# Mutations at the interface between a minibinder and RuvC

The target was RuvC from Thermospira aquatica, a crossover junction endodeoxyribonuclease of the family that resolves Holliday junctions.

Target sequence: MMGIDPGLERLGYAVIEMEKNLYRVHGYGLVSTRQEDSVPLRLKTIYDDVRQLVEKYSPERILMEQLVFARNVTTAMVVSEVRGVVMLLAAQLSLPLEEIAPSQLKRAICGNGRATKSQIQRSVQRFLGLAEVPKPDDVADALALAMIGAMRR

Starting binder, a helical design of 64 residues: QRTAQQFLQAAMKIYLRAAGKMSDEEAQKLYDFAMKAHDKFVEIVKKNPEEADKILKEILKLAQ

Backbone model:
């Protein structure tokens, strides 16, 4: 199960398997792009890097957060472009891709649909048994997505 | 440590299964109950490991 937190500068990813009622974390991290590069080139970098991650980890499925009510329209448009690149890649690879509402993810991981970033991070740490709170936020969000996706199966 | 982690993840699976059929307030209460149950289970693991193993078996059955 792969969780993806899309973003143009930083895209968070995590790969988790549920094995005998224990989470097994296969990997997590960031895909980064340079602000100096053109948007088309940054999107290509994301495509290429995510393709390599899918080939490396062979996830059964991808889970992303739905894009709902954005505080900044420009940020929402950029995130939509990145989401489109990931969705296209999934379709090309015949890889199932699912979405979850932000409030439903928070409710699932924290019991509260209005949970803060800090609450999500601590819950991820607790449930995965991590020695430290996962950082940055993009990675913590990707881990939460991968956890919930793996458990729903 | 592993025993307590298995309990927590089993409790979360039960919570997720039930929470989708509840109001937000009911789901919050169930989540809080599950977290408190895990806290108590951690203490049982320390004080009575044999009882903890029995309890873990029961919750793993419920989580199936």
């Amino acid at each position: 199960m792969m969780g993806i937190d899309p973003g143009l500068e930083r895209l968070g990813y995590a790969v988790i398997e549920m094995e005998k009622n224990l989470y097994r974390v296969h990997g997590y991290g960031l895909v980064s792009t340079r602000q100096e590069d053109s948007v088309p080139l940054r999107l290509k970098t994301i495509y290429d890097d995510v393709r390599q991650l899918v080939e490396k980890y062979s996830p059964e499925r991808i889970l992303m957060e739905q894009l709902v009510f954005a505080r900044n329209v420009t940020t929402a448009m950029v995130v939509s472009e990145v989401r489109g690149v990931v969705m296209l890649l999934a379709a090309q690879l015949s890889l199932p891709l699912e979405e979850i509402a932000p409030s439903q993810l928070k409710r699932a991981i924290c019991g509260n649909g209005r949970a803060t970033k800090s609450q999500i991070q601590r819950s991820v740490q607790r449930f995965l048994g991590l020695a430290e709170v996962p950082k940055p936020d993009d990675v913590a969000d990707a881990l939460a997505l991968a956890m919930i996706g793996a458990m729903r199966r | 440590q592993r025993t307590a982690q298995q309990f927590l993840q089993a409790a979360m699976k039960i919570y997720l299964r039930a929470a989708g059929k509840m109001s937000d307030e009911e789901a919050q209460k169930l989540y809080d109950f599950a977290m408190k149950a895990h806290d108590k289970f951690v203490e049982i693991v320390k004080k009575n490991p044999e009882e903890a193993d029995k309890i873990l078996k029961e919750i793993l059955k419920l989580a199936q």

The site on the target combined helical residues (R107 to C110, R126 to L128, and M151), strand residues (M18, L22 and Y23) and adjoining loops. All structures and binding outcomes described here were computed rather than measured. Each variant was made from, and compared with, the best design so far, termed the incumbent.

## R2N+Y15L

In the binder's first helix, R2 rested against target L22, while Y15 hydrogen-bonded to the backbone of target R107 and touched A108. Carrying R2N+Y15L, the binder was predicted to be essentially unchanged in binding, and the starting design remained the incumbent. N2 only grazed the target and L15 made no stable contact, suggesting that neither original side chain was essential.

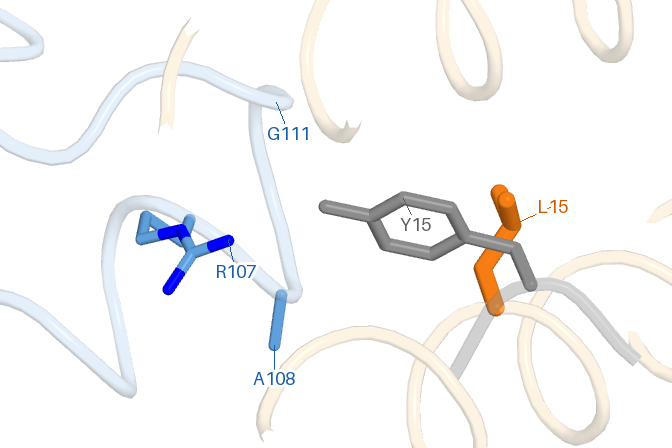
Y15L near target R107, A108 and G111, with the old side chain gray, the new one orange and target residues blue. Here and below, any dashes link polar atoms that lie close in one sampled model; the discussion ignores those that don't recur across predictions.

## Q6E+Q9L

Both glutamines lay in helix 1 against target L22; Q9 also touched Y23 and hydrogen-bonded to the target backbone at L22, Y23 and F127. In predicted binding, Q6E+Q9L held a large advantage over the incumbent, which it replaced. L9 gave up the hydrogen bonds and nestled among target L22, Y23, F127 and M151, while E6 touched N21 and L22. Leucine probably suited this hydrophobic patch better than a polar amide, although the two mutations were not separated.

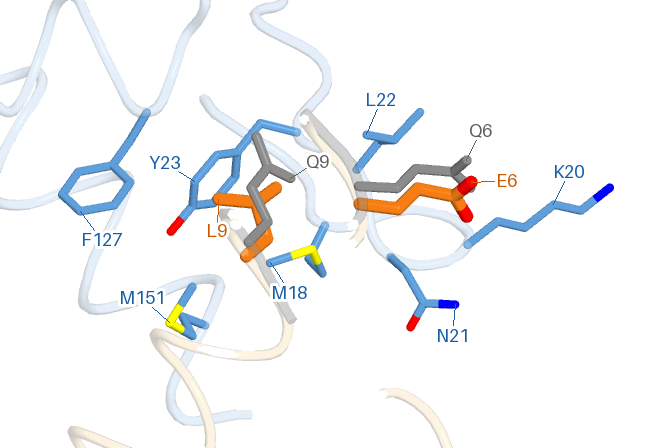
Q9L and Q6E with target M18, K20 to Y23, F127 and M151.

## E6Y+Y31F

Binder E6 contacted target N21 and L22. Y31, in helix 2, lay against target I109 to G111 and F127, hydrogen-bonding to S123 and the I109 backbone. The affinity of E6Y+Y31F was estimated to be far lower than the incumbent's. F31 kept the packing but, lacking a hydroxyl, lost the hydrogen bonds, and Y6 lost touch with target N21. Either loss could have mattered.

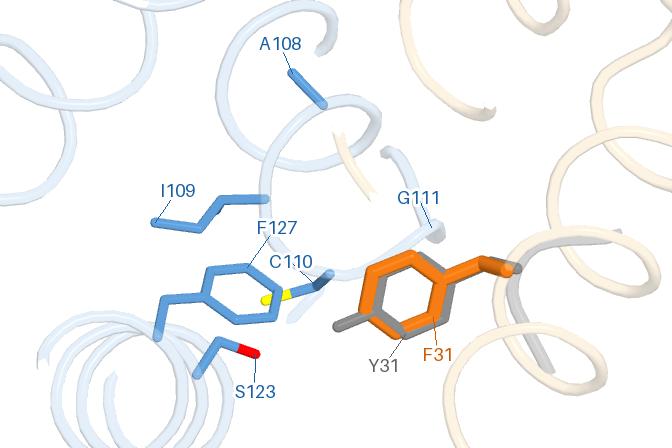
Y31F beside target A108 to G111, S123 and F127.

## Y31H+H38S

This variant altered the same tyrosine along with binder H38, a helix 2 residue hydrogen-bonded to target R126. Y31H+H38S was flagged as a predicted affinity gain and became the incumbent. H31 left target S123 and F127 but hydrogen-bonded to the backbone of both I109 and C110. S38 scarcely reached target R126, and binder M35 lost its contacts with that arginine. A compact polar ring may have matched the target backbone better, though S38 could also have contributed.

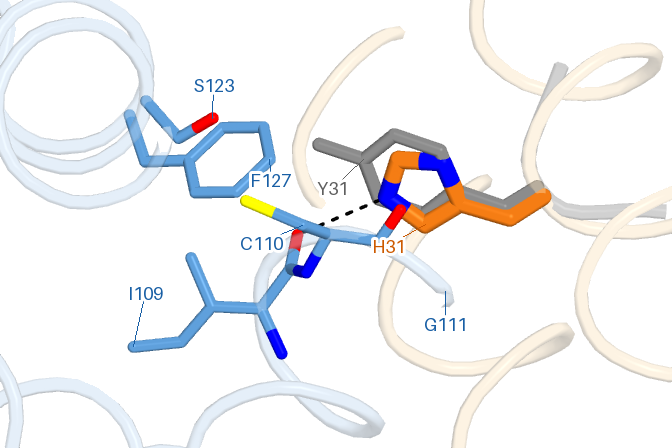
Y31H beside target I109 to G111, S123 and F127.

## L16M+A27R

Binder L16, in helix 1, sat against target A108 and M151, whereas A27, in helix 2, brushed R107 and G111. Benchmarked against the incumbent, L16M+A27R ranked far lower for predicted binding. M16 exchanged target A108 for I148 and R152, and R27 brought a positive charge close to target R107. That arginine lost its hydrogen bonds to the binder backbone at A19, M22 and S23, making repulsion a plausible cause.

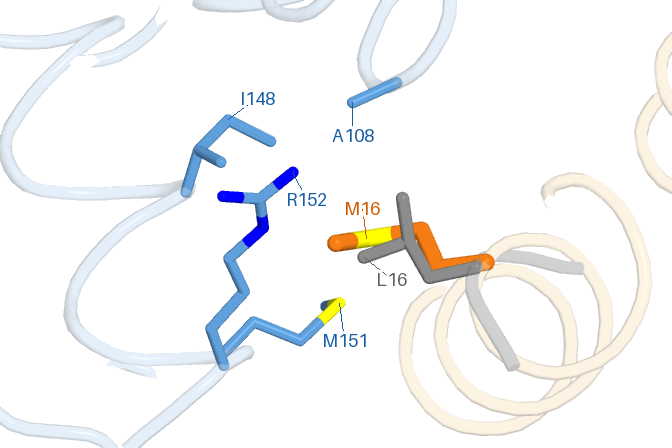
L16M among target A108, I148, M151 and R152.

## K13Y+H31Y

K13, in binder helix 1, touched target M18 and M151, while H31 engaged the I109 and C110 backbone. The K13Y+H31Y change was predicted to hurt binding severely. The variant could not be placed reliably, so contacts offered no explanation. Tyrosine had been tolerated at position 31 earlier, casting suspicion on Y13, but those designs had also contained H38.

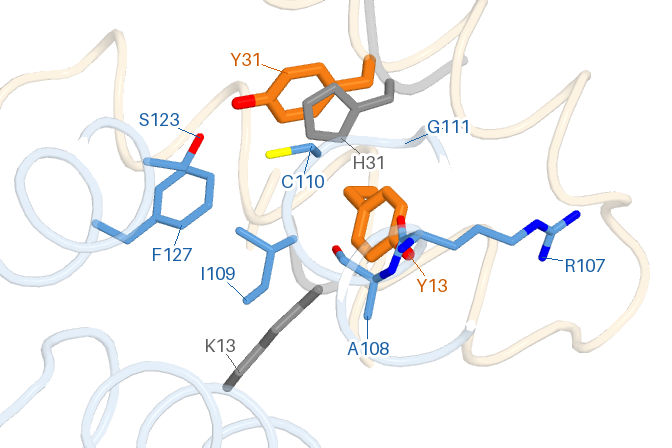
H31Y and K13Y laid onto the incumbent's pose, with target R107 to G111, S123 and F127.

## L8E+L16F

These helix 1 leucines made separate contacts: L8 with target R126 and F127, and L16 with A108 and M151. With L8E+L16F, the binder was greatly impaired in modelled binding. E8 formed a salt bridge with target R126 and F16 added R152, but binder Q5, E6 and L9 each lost contacts. A carboxylate beside an aromatic ring may have been costly to desolvate, or the bulkier F16 may have shifted the helix.

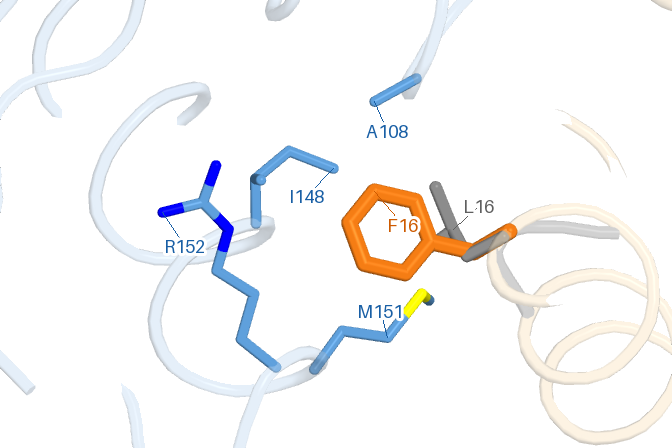
L16F among target A108, I148, M151 and R152.

## L9Q+H31N

Binder L9 occupied the hydrophobic patch around target Y23 and F127, and H31 lay along target I109 to G111. Against L9Q+H31N, the predicted binding advantage went to the incumbent by a wide margin. Q9 traded packing against target F127 for backbone hydrogen bonds, while N31 bonded to I109 but no longer to C110. The new polar contacts apparently did not compensate.

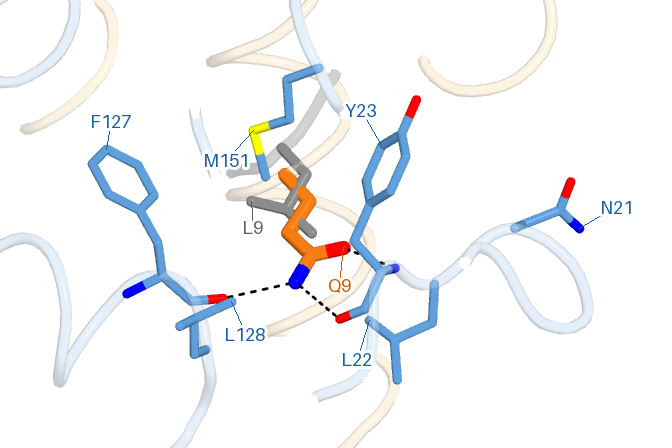
L9Q with target N21 to Y23, F127, L128 and M151.

## D24N+D39E

In binder helix 2, D24 and D39 formed salt bridges with target R107 and R126, respectively. The estimated affinity of D24N+D39E fell far below the incumbent's. No dependable model of the complex emerged. Neutralizing one carboxylate and extending the other might have disrupted both bridges, but this remained conjecture.

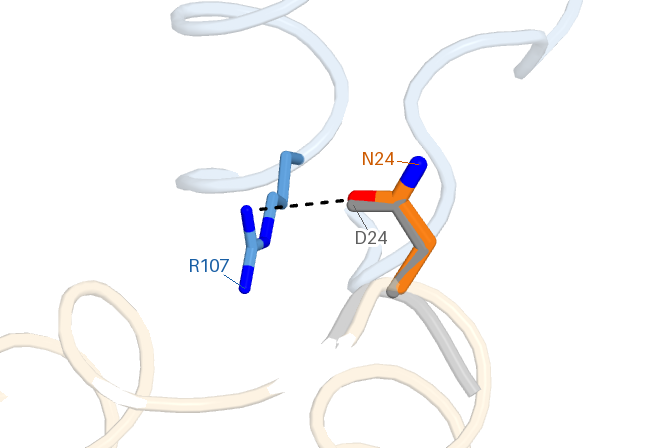
D24N beside target R107.

## Q28N+H31E

Binder Q28, in helix 2, made glancing contact with target G111, next to where H31 met the target backbone. Q28N+H31E was flagged as a large predicted affinity loss. Its binding mode was too uncertain to assign contacts. Charged glutamate cannot donate side-chain hydrogen bonds, so it may have been a poor partner for backbone carbonyls.

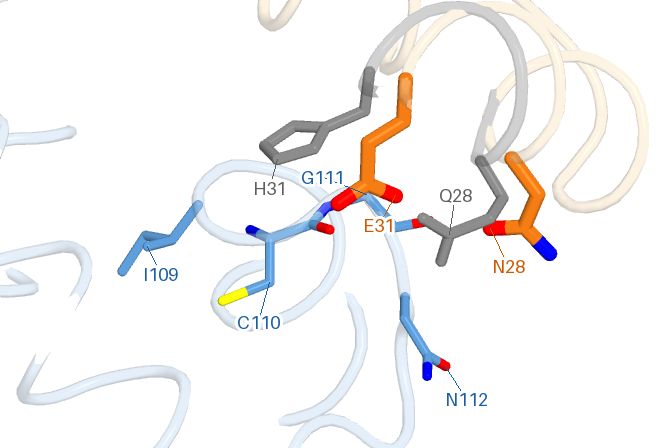
H31E and Q28N superimposed on the incumbent's pose, with target I109 to N112.

## L9Q+M12Q

Binder L9 and M12, a turn apart in helix 1, both contacted target F127 and M151. L9Q+M12Q ranked far below the incumbent in computed binding. Both glutamines found hydrogen bonds, Q9 to the target backbone and Q12 to target Y23, but Q9 no longer packed against F127 or M151. This again suggested that the patch preferred nonpolar side chains.

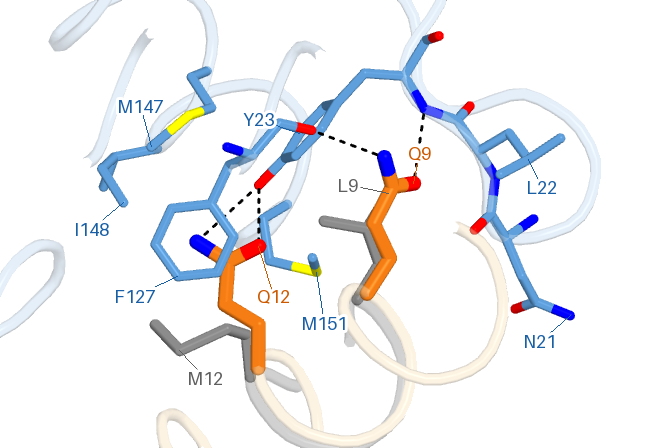
L9Q and M12Q with target N21 to Y23, F127, M147, I148 and M151.

## L16A+D24E

Binder L16 spanned target A108 and M151, and D24 paired with target R107. The L16A+D24E change hurt predicted binding substantially. A16 made no lasting contact, E24 failed to keep the salt bridge, and binder S23 lost its hydrogen bond to R107. Alanine was probably too short, and retaining the charge at position 24 did not preserve the geometry.

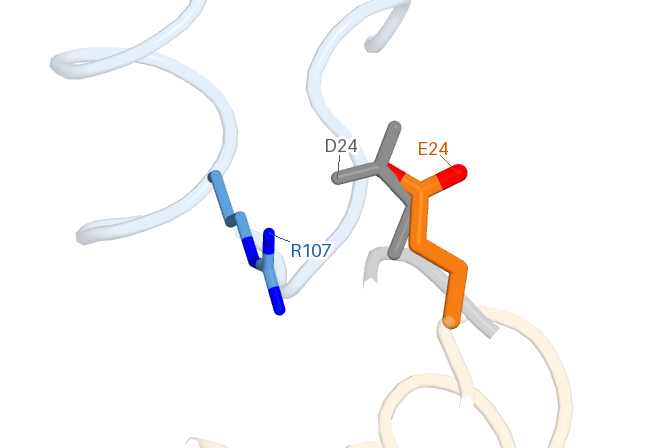
D24E beside target R107.

## M35K+L60A

M35, in binder helix 2, leaned on target F127, and L60, in helix 3, on target N21. Carrying M35K+L60A, the binder was expected to bind much more weakly than the incumbent. No trustworthy pose was available to show why. Charge beside F127, or lost hydrophobic packing within the binder itself, could have been responsible.

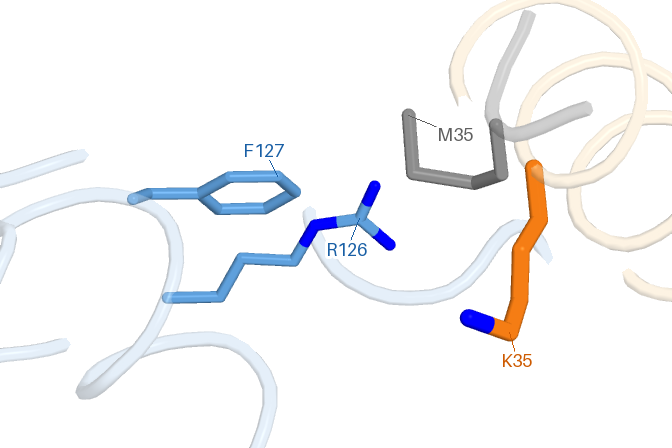
M35K laid onto the incumbent's pose, with target R126 and F127.

## L9W+D24W

Tryptophan replaced both binder L9, which touched target L22, Y23, F127 and M151, and D24, the partner of target R107. The predicted binding comparison strongly favored the incumbent. W9 reached target M18, L128 and M147, but binder Q5 lost its hold on L22 and F127. W24 lay against target S103, R107 and G113 without a salt bridge. Added bulk seemingly could not replace the lost interactions.

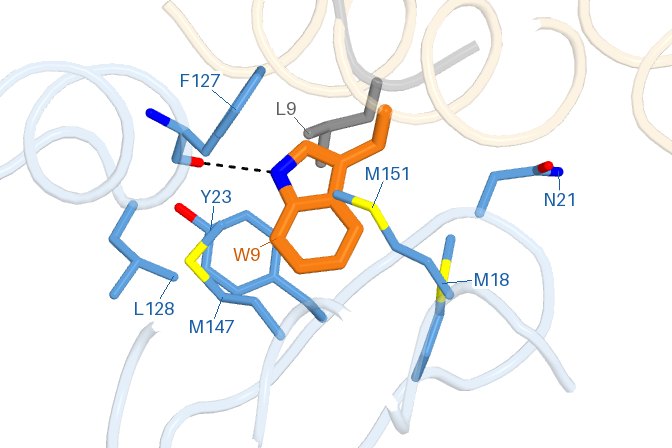
L9W with target M18, N21, Y23, F127, L128, M147 and M151.

## L16S+D39E

Binder L16 contacted target A108 and M151, while D39 was ion-paired with target R126. The affinity of L16S+D39E was estimated to be much lower than the incumbent's. S16 merely skimmed M151 and E39 hardly met R126; binder L9 and K13 also lost M151. Weaker hydrophobic packing and the missing salt bridge were both plausible causes.

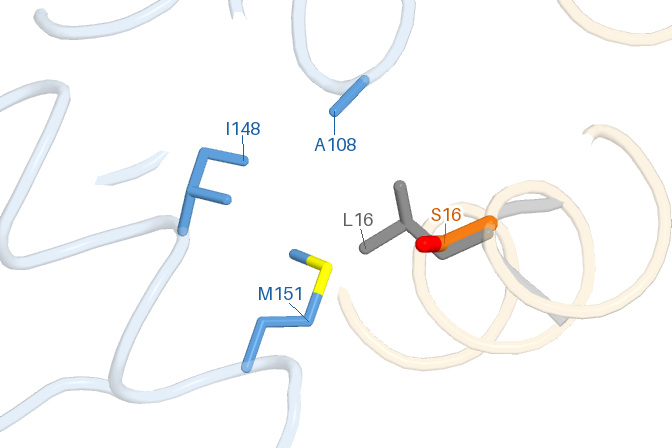
L16S near target A108, I148 and M151.

## E6W+M22E

Binder E6 lay against target N21 and L22, and M22, in the loop after helix 1, hydrogen-bonded through its backbone to target R107. Prediction flagged E6W+M22E for a large loss of affinity relative to the incumbent. The complex could not be modelled with confidence, leaving the cause unresolved.

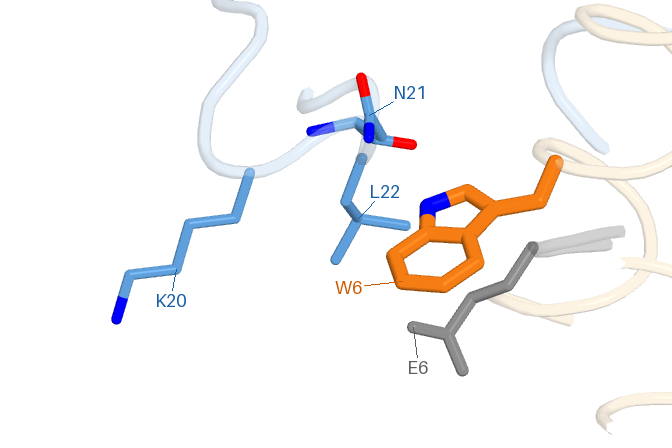
E6W near target K20, N21 and L22.

## Q6E+Q9L+Y31H+H38S

The best design overall carried these four mutations and ranked far above the start in predicted binding, with a confidently modelled interface.

Final sequence: QRTAQEFLLAAMKIYLRAAGKMSDEEAQKLHDFAMKASDKFVEIVKKNPEEADKILKEILKLAQ

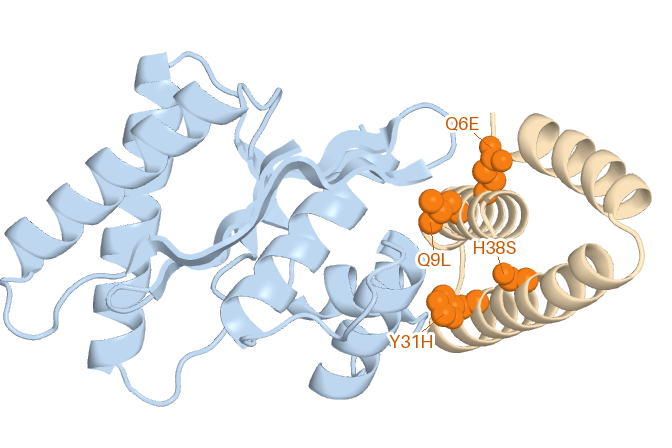
The final complex, with the target pale blue, the binder pale orange and side chains differing from the start as orange spheres.

Because mutations came in pairs, preferences at single positions remained inferences. The predictions favored a hydrophobic center of moderately sized side chains: binder L8, L9, M12, L16 and M35, covering target F127, M151 and their neighbors. Around it, they favored histidine at binder position 31, bonding to the target's I109 and C110 backbone, and aspartates at 24 and 39, pairing with target R107 and R126. Binder Q5 and the backbone of A19, M22 and S23 supplied further hydrogen bonds, whereas R2, Y15 and H38 appeared replaceable.

The predictions argued against polar or charged residues in the hydrophobic center, large aromatics at binder positions 6, 9, 13 and 16, shortening L16, and positive charge near target R107. Even conservative replacements of the aspartates occurred only in variants predicted to bind far more weakly.